Client: The target is a MazG nucleotide pyrophosphohydrolase domain-containing protein from Clostridiaceae.

Target sequence: MGIKDLVKDAHNNAKNHGFWEDWERIEQLENMAINISKDGEKQVKIDKCNAIATRLMLIVSEVSEALEGIRKDNIDNFKEELADIVIRVADLAGGLDINLEKQIKNKMDKNKYRPYKHGKTF

Starting minibinder: SRVEDAEEVVSLIKQAIEGDPADVPELMDRVIAGLRAIGTPNVPGYIKVAESAQKMEDPEDQKGLLELLLAGAEFLLDNYKEAAAN

Structure prediction before any mutation:
């Protein structure tokens, strides 16, 4: 499975299970805002920002589950939680129309030329 | 208001960090109730983290997660304050 397919599949699954209804409602309000003032545009932007932030908090919860897996020496659970982290990141990228594959390739290319230990002497 | 609700949530998380770990489950029940009062779309992830902190057995891991939750709740509060300003 390529990264583009992972992003598409993760987001479609989340969307089909209702996890993006909040986002869809915000976009509906944005599209219906023909006479909405600057205050309305500000509120939509804030609502979208908060919708992203709560999804970042969901990723944090999966990281905490992964840590519990290591602490309890539950390697199978730890492996599952790593997959959950990746799936949630892919879903978020899909929902925001981010070309995650391009972003990863660009970052990996930059990292090839990174100094040893991020330029630190130690 | 959402500002007042978020301020209470922030205060409760601070109490959980600074206080006796034995109080964390009760304080997180109150955090979750406060987050539910704020409502969707803004809070489901925060509720999930509070639930995770509630069940976390290691005190140092729990404190670390509570500190992340606090940072997130302060971000939410800042956004609500900005929305309320002219």
């Amino acid at each position: 499975m390529g990264i583009k397919d992972l992003v598409k599949d993760a987001h479609n699954n989340a969307k089909n299970h209702g996890f993006w209804e909040d986002w869809e409602r915000i976009e509906q309000l944005e599209n219906m805002a023909i006479n909405i003032s600057k205050d309305g545009e500000k509120q939509v932007k804030i609502d979208k920002c908060n919708a992203i932030a709560t999804r970042l908090m969901l990723i944090v919860s999966e990281v905490s589950e992964a840590l519990e897996g290591i602490r309890k020496d539950n390697i199978d659970n730890f492996k599952e939680e790593l997959a959950d982290i990746v799936i949630r990141v892919a879903d978020l990228a899909g929902g925001l129309d981010i070309n995650l594959e391009k972003q990863i390739k660009n970052k990996m290319d930059k990292n090839k030329y990174r100094p040893y230990k991020h330029g630190k002497t130690f | 208001s959402r500002v007042e609700d978020a301020e209470e949530v922030v205060s409760l998380i601070k109490q959980a960090i600074e206080g006796d770990p034995a109080d964390v489950p009760e304080l997180m029940d109150r955090v979750i109730a406060g987050l539910r009062a704020i409502g969707t779309p803004n809070v489901p992830g925060y509720i999930k983290v509070a639930e995770s902190a509630q069940k976390m057995e290691d005190p140092e891991d729990q404190k670390g997660l509570l500190e992340l939750l606090l940072a997130g709740a302060e971000f939410l509060l800042d956004n609500y304050k900005e929305a309320a300003a002219n």

Consultant: Every structure and binding effect discussed here is a prediction, and none is measured.

Client: Give me a call on tyrosine in place of the binder's Asn42: keep, cut, or indifferent?

Consultant: Keep; predicted binding improves, and this becomes the reference, the best design so far. In this loop, asparagine rests only against target Asn50. Tyrosine keeps that contact and also reaches target Asp22, Ile26, Asp47 and Ala51. A broad ring with a polar tip plausibly suits this mixed polar and nonpolar patch.

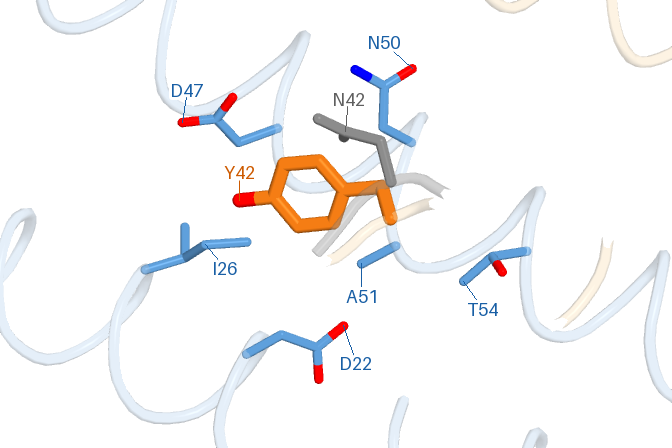
Tyrosine (orange) in place of Asn42 (gray), with target Asp22, Ile26, Asp47, Asn50, Ala51 and Thr54 in blue. Dashes in these pictures mark polar contacts in a single prediction; the text follows the consensus of the predictions, so the two can differ.

Client: Is the version with threonine in place of Val43 and leucine in place of Ala83 a better binder than the reference?

Consultant: Yes, it is predicted to be better, and both substitutions carry forward. On helix 4, leucine settles against target Gln43 and Ile46, which alanine only grazes. Binder position 43, on helix 3, just brushes target Thr54 either way, while binder Leu68 gains contact with target Met57. The added nonpolar reach at 83 is the likelier cause, though this round does not isolate it.

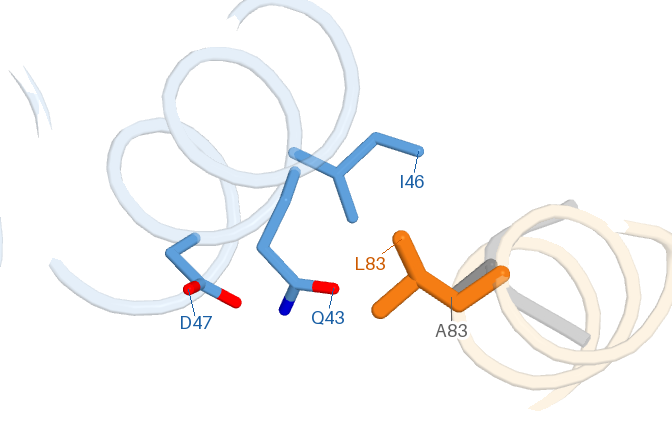
Leucine in place of Ala83, with target Gln43, Ile46 and Asp47.

Client: How do tyrosine in place of Val49 and tryptophan in place of Glu82 affect the binder's recognition of the target?

Consultant: Predicted recognition suffers badly, so the reference stays. On helix 3, tyrosine meets the same target residues as valine, Met57, Val60 and Ser61, while binder Lys48, Met56 and Leu68 each lose a contact. That suggests the ring wedges the surfaces apart. Tryptophan adds contact with target Asp39 and Gln43 but gives up a backbone hydrogen bond with target Lys42, so either substitution could be responsible.

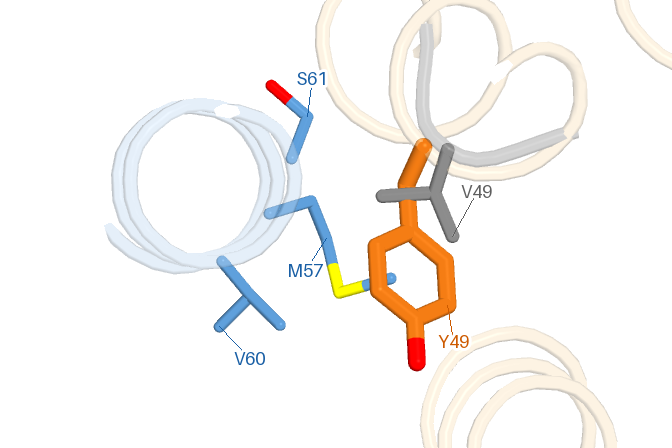
Tyrosine in place of Val49, with target Met57, Val60 and Ser61.

Client: Would histidine in place of Phe75 and valine in place of Leu83 make the binder better?

Consultant: Probably not; it looks worse in the prediction, and neither is kept. Phenylalanine on helix 4 lies against target Ala53, which the smaller, more polar histidine hardly reaches. Valine still meets target Gln43 and Ile46, though with a shorter side chain. Both may leave less nonpolar surface buried.

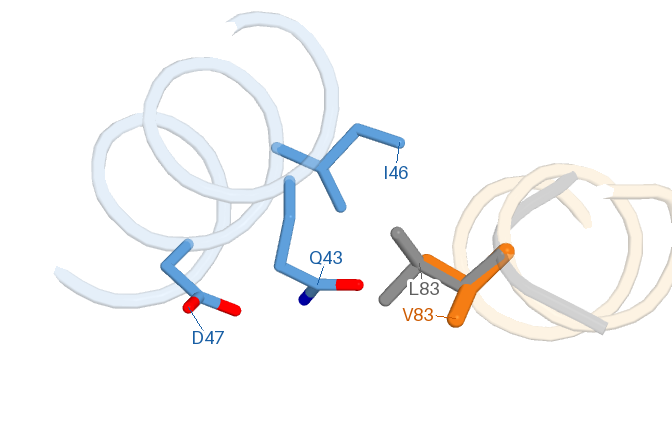
Valine in place of Leu83, with target Gln43, Ile46 and Asp47.

Client: Keep, cut, or indifferent: serine in place of Gly34, valine in place of Thr43 and asparagine in place of Ser52?

Consultant: Keep; modelled binding improves, and all three enter the reference. Serine at 52, on helix 3, scarcely reaches the target, whereas asparagine hydrogen-bonds to target Ser64, Glu65 and the backbone of Ser61. The salt bridge with target Glu65 also passes from binder Lys55 to Lys48. Position 34, on helix 2, has no stable contact, and the restored valine still only skims target Thr54. The longer polar side chain at 52 is therefore the likeliest contributor, but it is not tried alone.

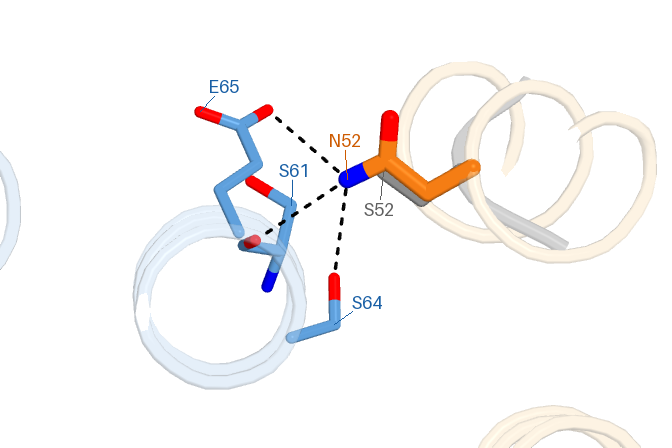
Asparagine in place of Ser52, with target Ser61, Ser64 and Glu65.

Client: Does the binder with histidine in place of Pro41 and tyrosine in place of Leu83 beat the reference?

Consultant: No, it is predicted to be a poorer binder, and the reference holds. The loop proline leans on target Asp22, while histidine finds no lasting partner. Tyrosine touches target Gln43 and Ile46 just as leucine does. Losing proline's contact and rigidity may matter, though the bulkier tyrosine could share the blame.

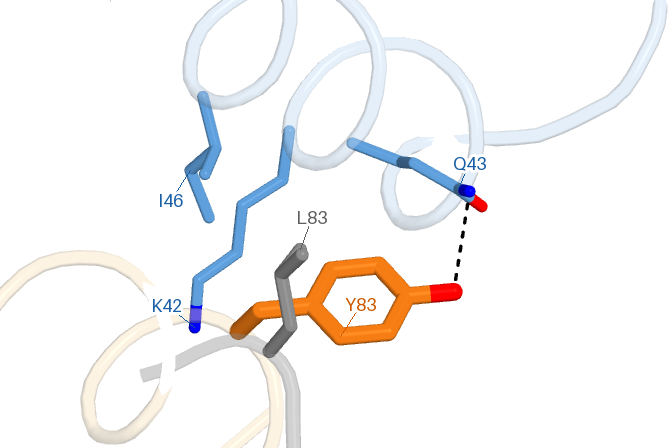
Tyrosine in place of Leu83, with target Lys42, Gln43 and Ile46.

Client: What happens to recognition with alanine in place of Tyr42, glutamate in place of Asp58 and aspartate in place of Glu82?

Consultant: Computed recognition falls sharply, so none carries forward. Alanine gives up the whole patch that tyrosine covers, along with the backbone hydrogen bond it makes to target Thr54 in the reference. Glutamate at loop position 58 still touches target Arg71 but loses the salt bridge, whereas aspartate at 82 gains one with target Lys42. Given the first round, removing the ring probably explains much of the drop.

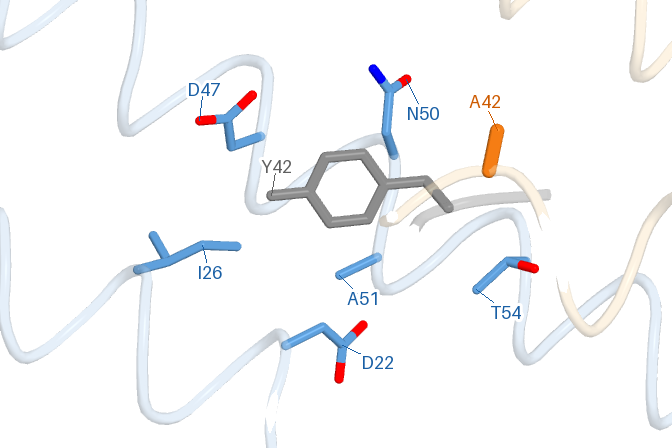
Alanine in place of Tyr42, with target Asp22, Ile26, Asp47, Asn50, Ala51 and Thr54.

Client: Would valine in place of Gly45, together with tyrosine in place of Leu83, improve the binder?

Consultant: Probably not; predicted binding is far worse, and both are dropped. Glycine on helix 3 makes a backbone hydrogen bond to target Thr54. Valine trades it for contact with target Met57 and Leu58, and the nearby binder loop appears to shift: Pro41 loses target Asp22, and Tyr42 loses target Ile26 and Asp47 while gaining other contacts. Tyrosine at 83 adds hydrogen bonds to target Gln43 and Asp47, but these do not rescue the pair.

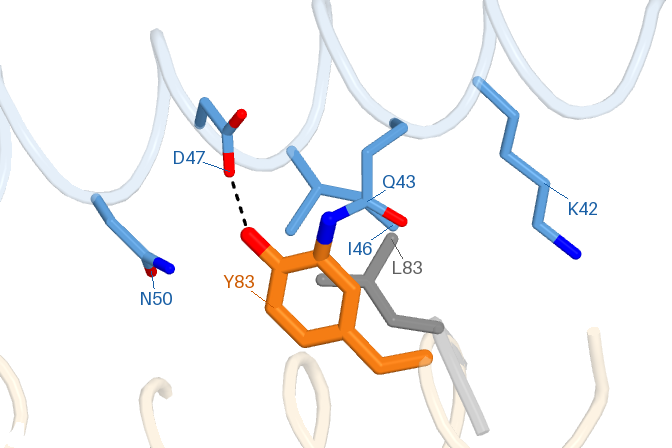
Tyrosine in place of Leu83, with target Lys42, Gln43, Ile46, Asp47 and Asn50.

Client: What is your call on isoleucine in place of Pro41 and methionine in place of Phe75?

Consultant: Cut; expected binding worsens. Isoleucine preserves the contact with target Asp22, though it cannot constrain the loop as proline does. Methionine keeps target Ala53 but loses Cys49, and binder Asn79 no longer rests against target Asn50. A flat ring may cover this spot better than a flexible chain, but the two effects cannot be separated.

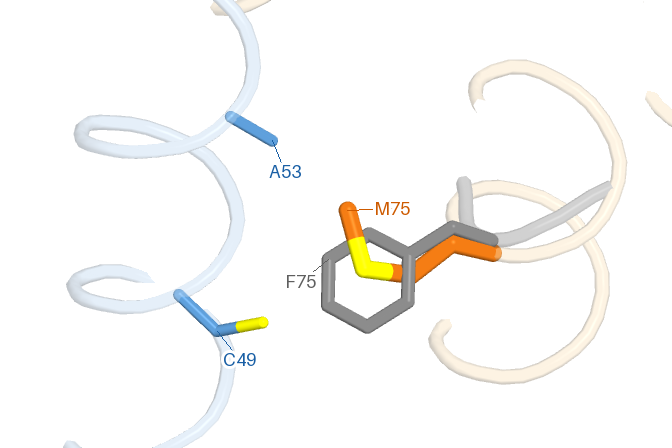
Methionine in place of Phe75, with target Cys49 and Ala53.

Client: Is the binder better than the reference with isoleucine in place of Leu83 and methionine in place of Asn86?

Consultant: No, they are predicted to be on par, so the reference is unchanged. Isoleucine, similar to leucine in size and greasiness, keeps target Gln43 and Ile46. Methionine at the binder's tail lies against target Asp39 and Lys42, which asparagine only brushes, with no evident net benefit.

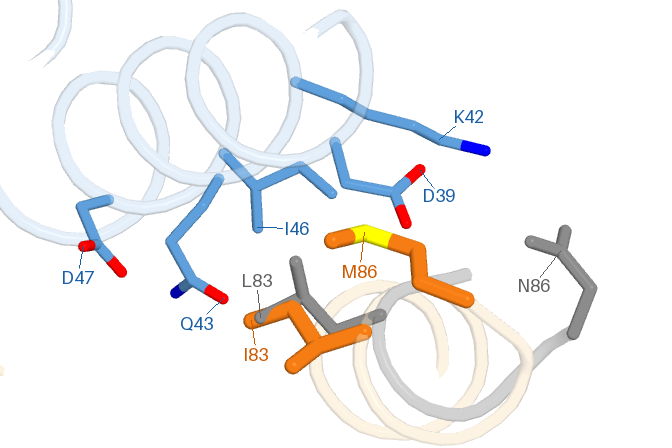
Isoleucine in place of Leu83 and methionine in place of Asn86, with target Asp39, Lys42, Gln43, Ile46 and Asp47.

Client: Help me understand the effect of tyrosine in place of Gly45 on recognition.

Consultant: Recognition is predicted to suffer, so glycine stays. The ring touches target Thr54, Met57 and Leu58, but the backbone hydrogen bond to Thr54 disappears, as it does with valine. Here the substitution stands alone, which strengthens the inference that having no side chain lets the helix approach closely enough to form that bond.

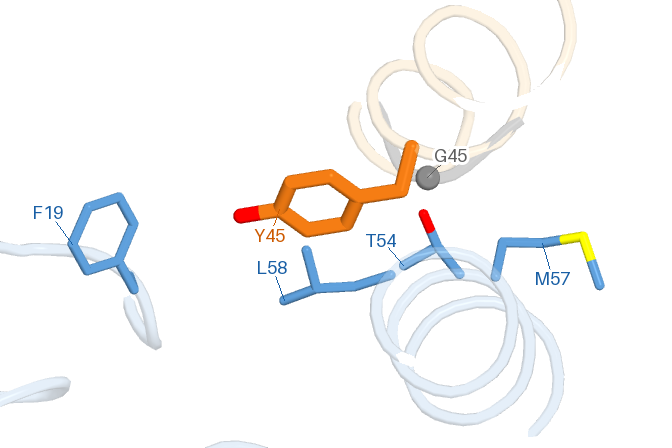
Tyrosine in place of Gly45, with target Phe19, Thr54, Met57 and Leu58.

Client: Would aspartate in place of Glu57 make the binder better?

Consultant: Probably not; modelled binding looks unchanged, and the reference stands. This loop glutamate has no consistent target partner. Aspartate sits near the similarly charged target Glu68, but any repulsion seems to cost little.

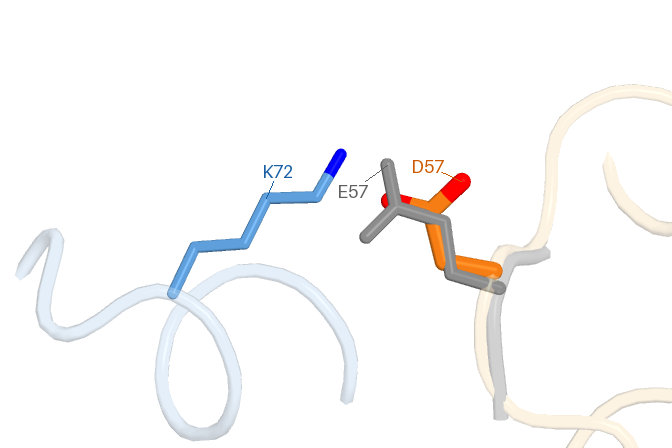
Aspartate in place of Glu57, with target Lys72.

Client: Give me a call on phenylalanine in place of Val49 and leucine in place of Tyr80.

Consultant: Cut; predicted binding worsens greatly. Phenylalanine keeps target Met57 and Val60 but loses Ser61, and binder Lys48 and Met56 again shed contacts. Position 80, on helix 4, gives up only a glancing touch with target Asn50. Both aromatic residues tried at 49 thus point to crowding, although each comes with a second substitution.

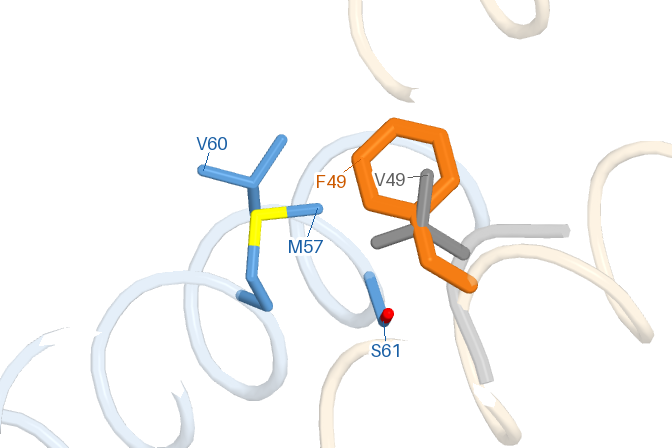
Phenylalanine in place of Val49, with target Met57, Val60 and Ser61.

Client: Is the version with lysine in place of Val43 and histidine in place of Asn52 better than the reference?

Consultant: No, it is computed to be a much poorer binder and is set aside. Histidine hydrogen-bonds to target Ser64 and Glu68 but lacks asparagine's bonds to target Glu65 and the Ser61 backbone. Binder Lys48 also loses its salt bridge, and Tyr42 its backbone hydrogen bond. Lysine, like valine, hardly meets target Thr54, so I suspect the ring's poorer fit at 52, without ruling lysine out.

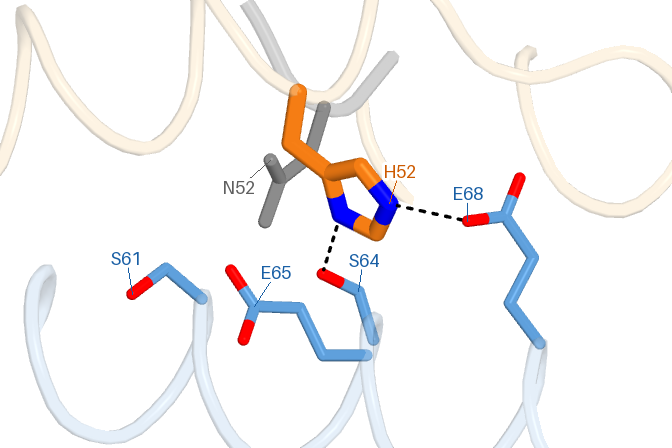
Histidine in place of Asn52, with target Ser61, Ser64, Glu65 and Glu68.

Client: How does recognition respond to glutamine in place of Tyr46, valine in place of Leu68 and histidine in place of Leu83?

Consultant: It suffers in the prediction, and the reference remains. Glutamine on helix 3 keeps tyrosine's contacts with target Thr54 and Met57 and adds a hydrogen bond to Thr54. On helix 4, valine makes firmer contact with target Val60, and histidine adds a hydrogen bond to target Gln43. Binder Tyr42 and Asn52 each lose some packing, but the contacts do not clearly explain the decline.

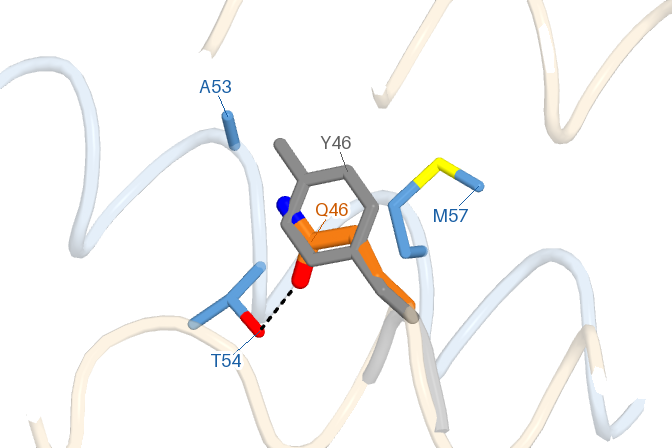
Glutamine in place of Tyr46, with target Ala53, Thr54 and Met57.

Client: Would arginine in place of Asn86 improve the binder?

Consultant: Probably not; predicted binding is about the same, so asparagine stays. It only skims target Asp39 and Lys42, and arginine holds no stable contact, so there seems little to lose here.

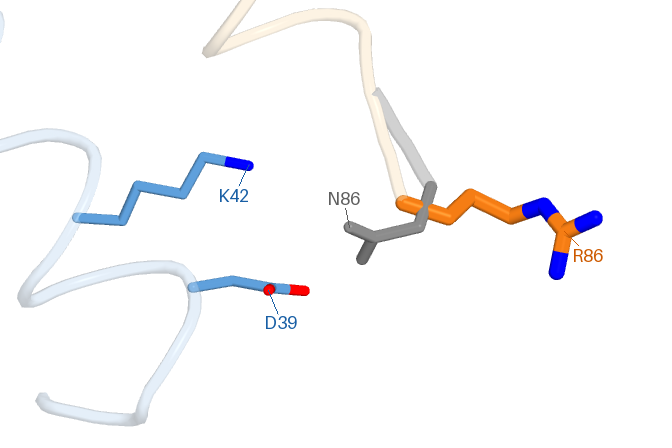
Arginine in place of Asn86, with target Asp39 and Lys42.

Client: Which design ranks best overall?

Consultant: The reference from the fifth round, which differs from the start by Ser34, Tyr42, Asn52 and Leu83. It is predicted to bind far better than the start, and its interface is modelled with confidence.

Final sequence: SRVEDAEEVVSLIKQAIEGDPADVPELMDRVIASLRAIGTPYVPGYIKVAENAQKMEDPEDQKGLLELLLAGAEFLLDNYKELAAN

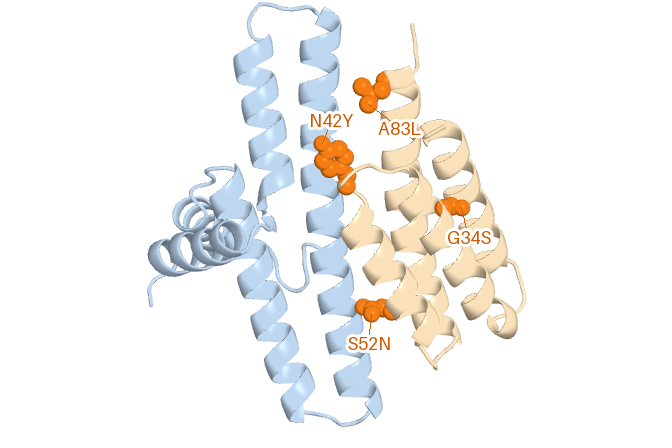
The final complex, with the target pale blue, the binder pale orange and side chains that differ from the start as orange spheres.

Client: What does this target want from a binder?

Consultant: The predictions most directly favor tyrosine at binder position 42, spreading over the patch around target Ile26 and Asn50, and glycine at 45, bonding to target Thr54. Combined substitutions suggest a compact valine at 49, asparagine at 52 for target Ser61, Ser64 and Glu65, and leucine or isoleucine at 83 against target Ile46. They also lean toward keeping binder Pro41, Tyr46 and Phe75, and Asp58 for its salt bridge with target Arg71. Binder positions 57 and 86 look tolerant of the changes tried. The predictions argue against adding bulk at 45 or 49, placing histidine at 52 or stripping the ring from 42, and they show no reliable reward for extra contacts that displace existing ones.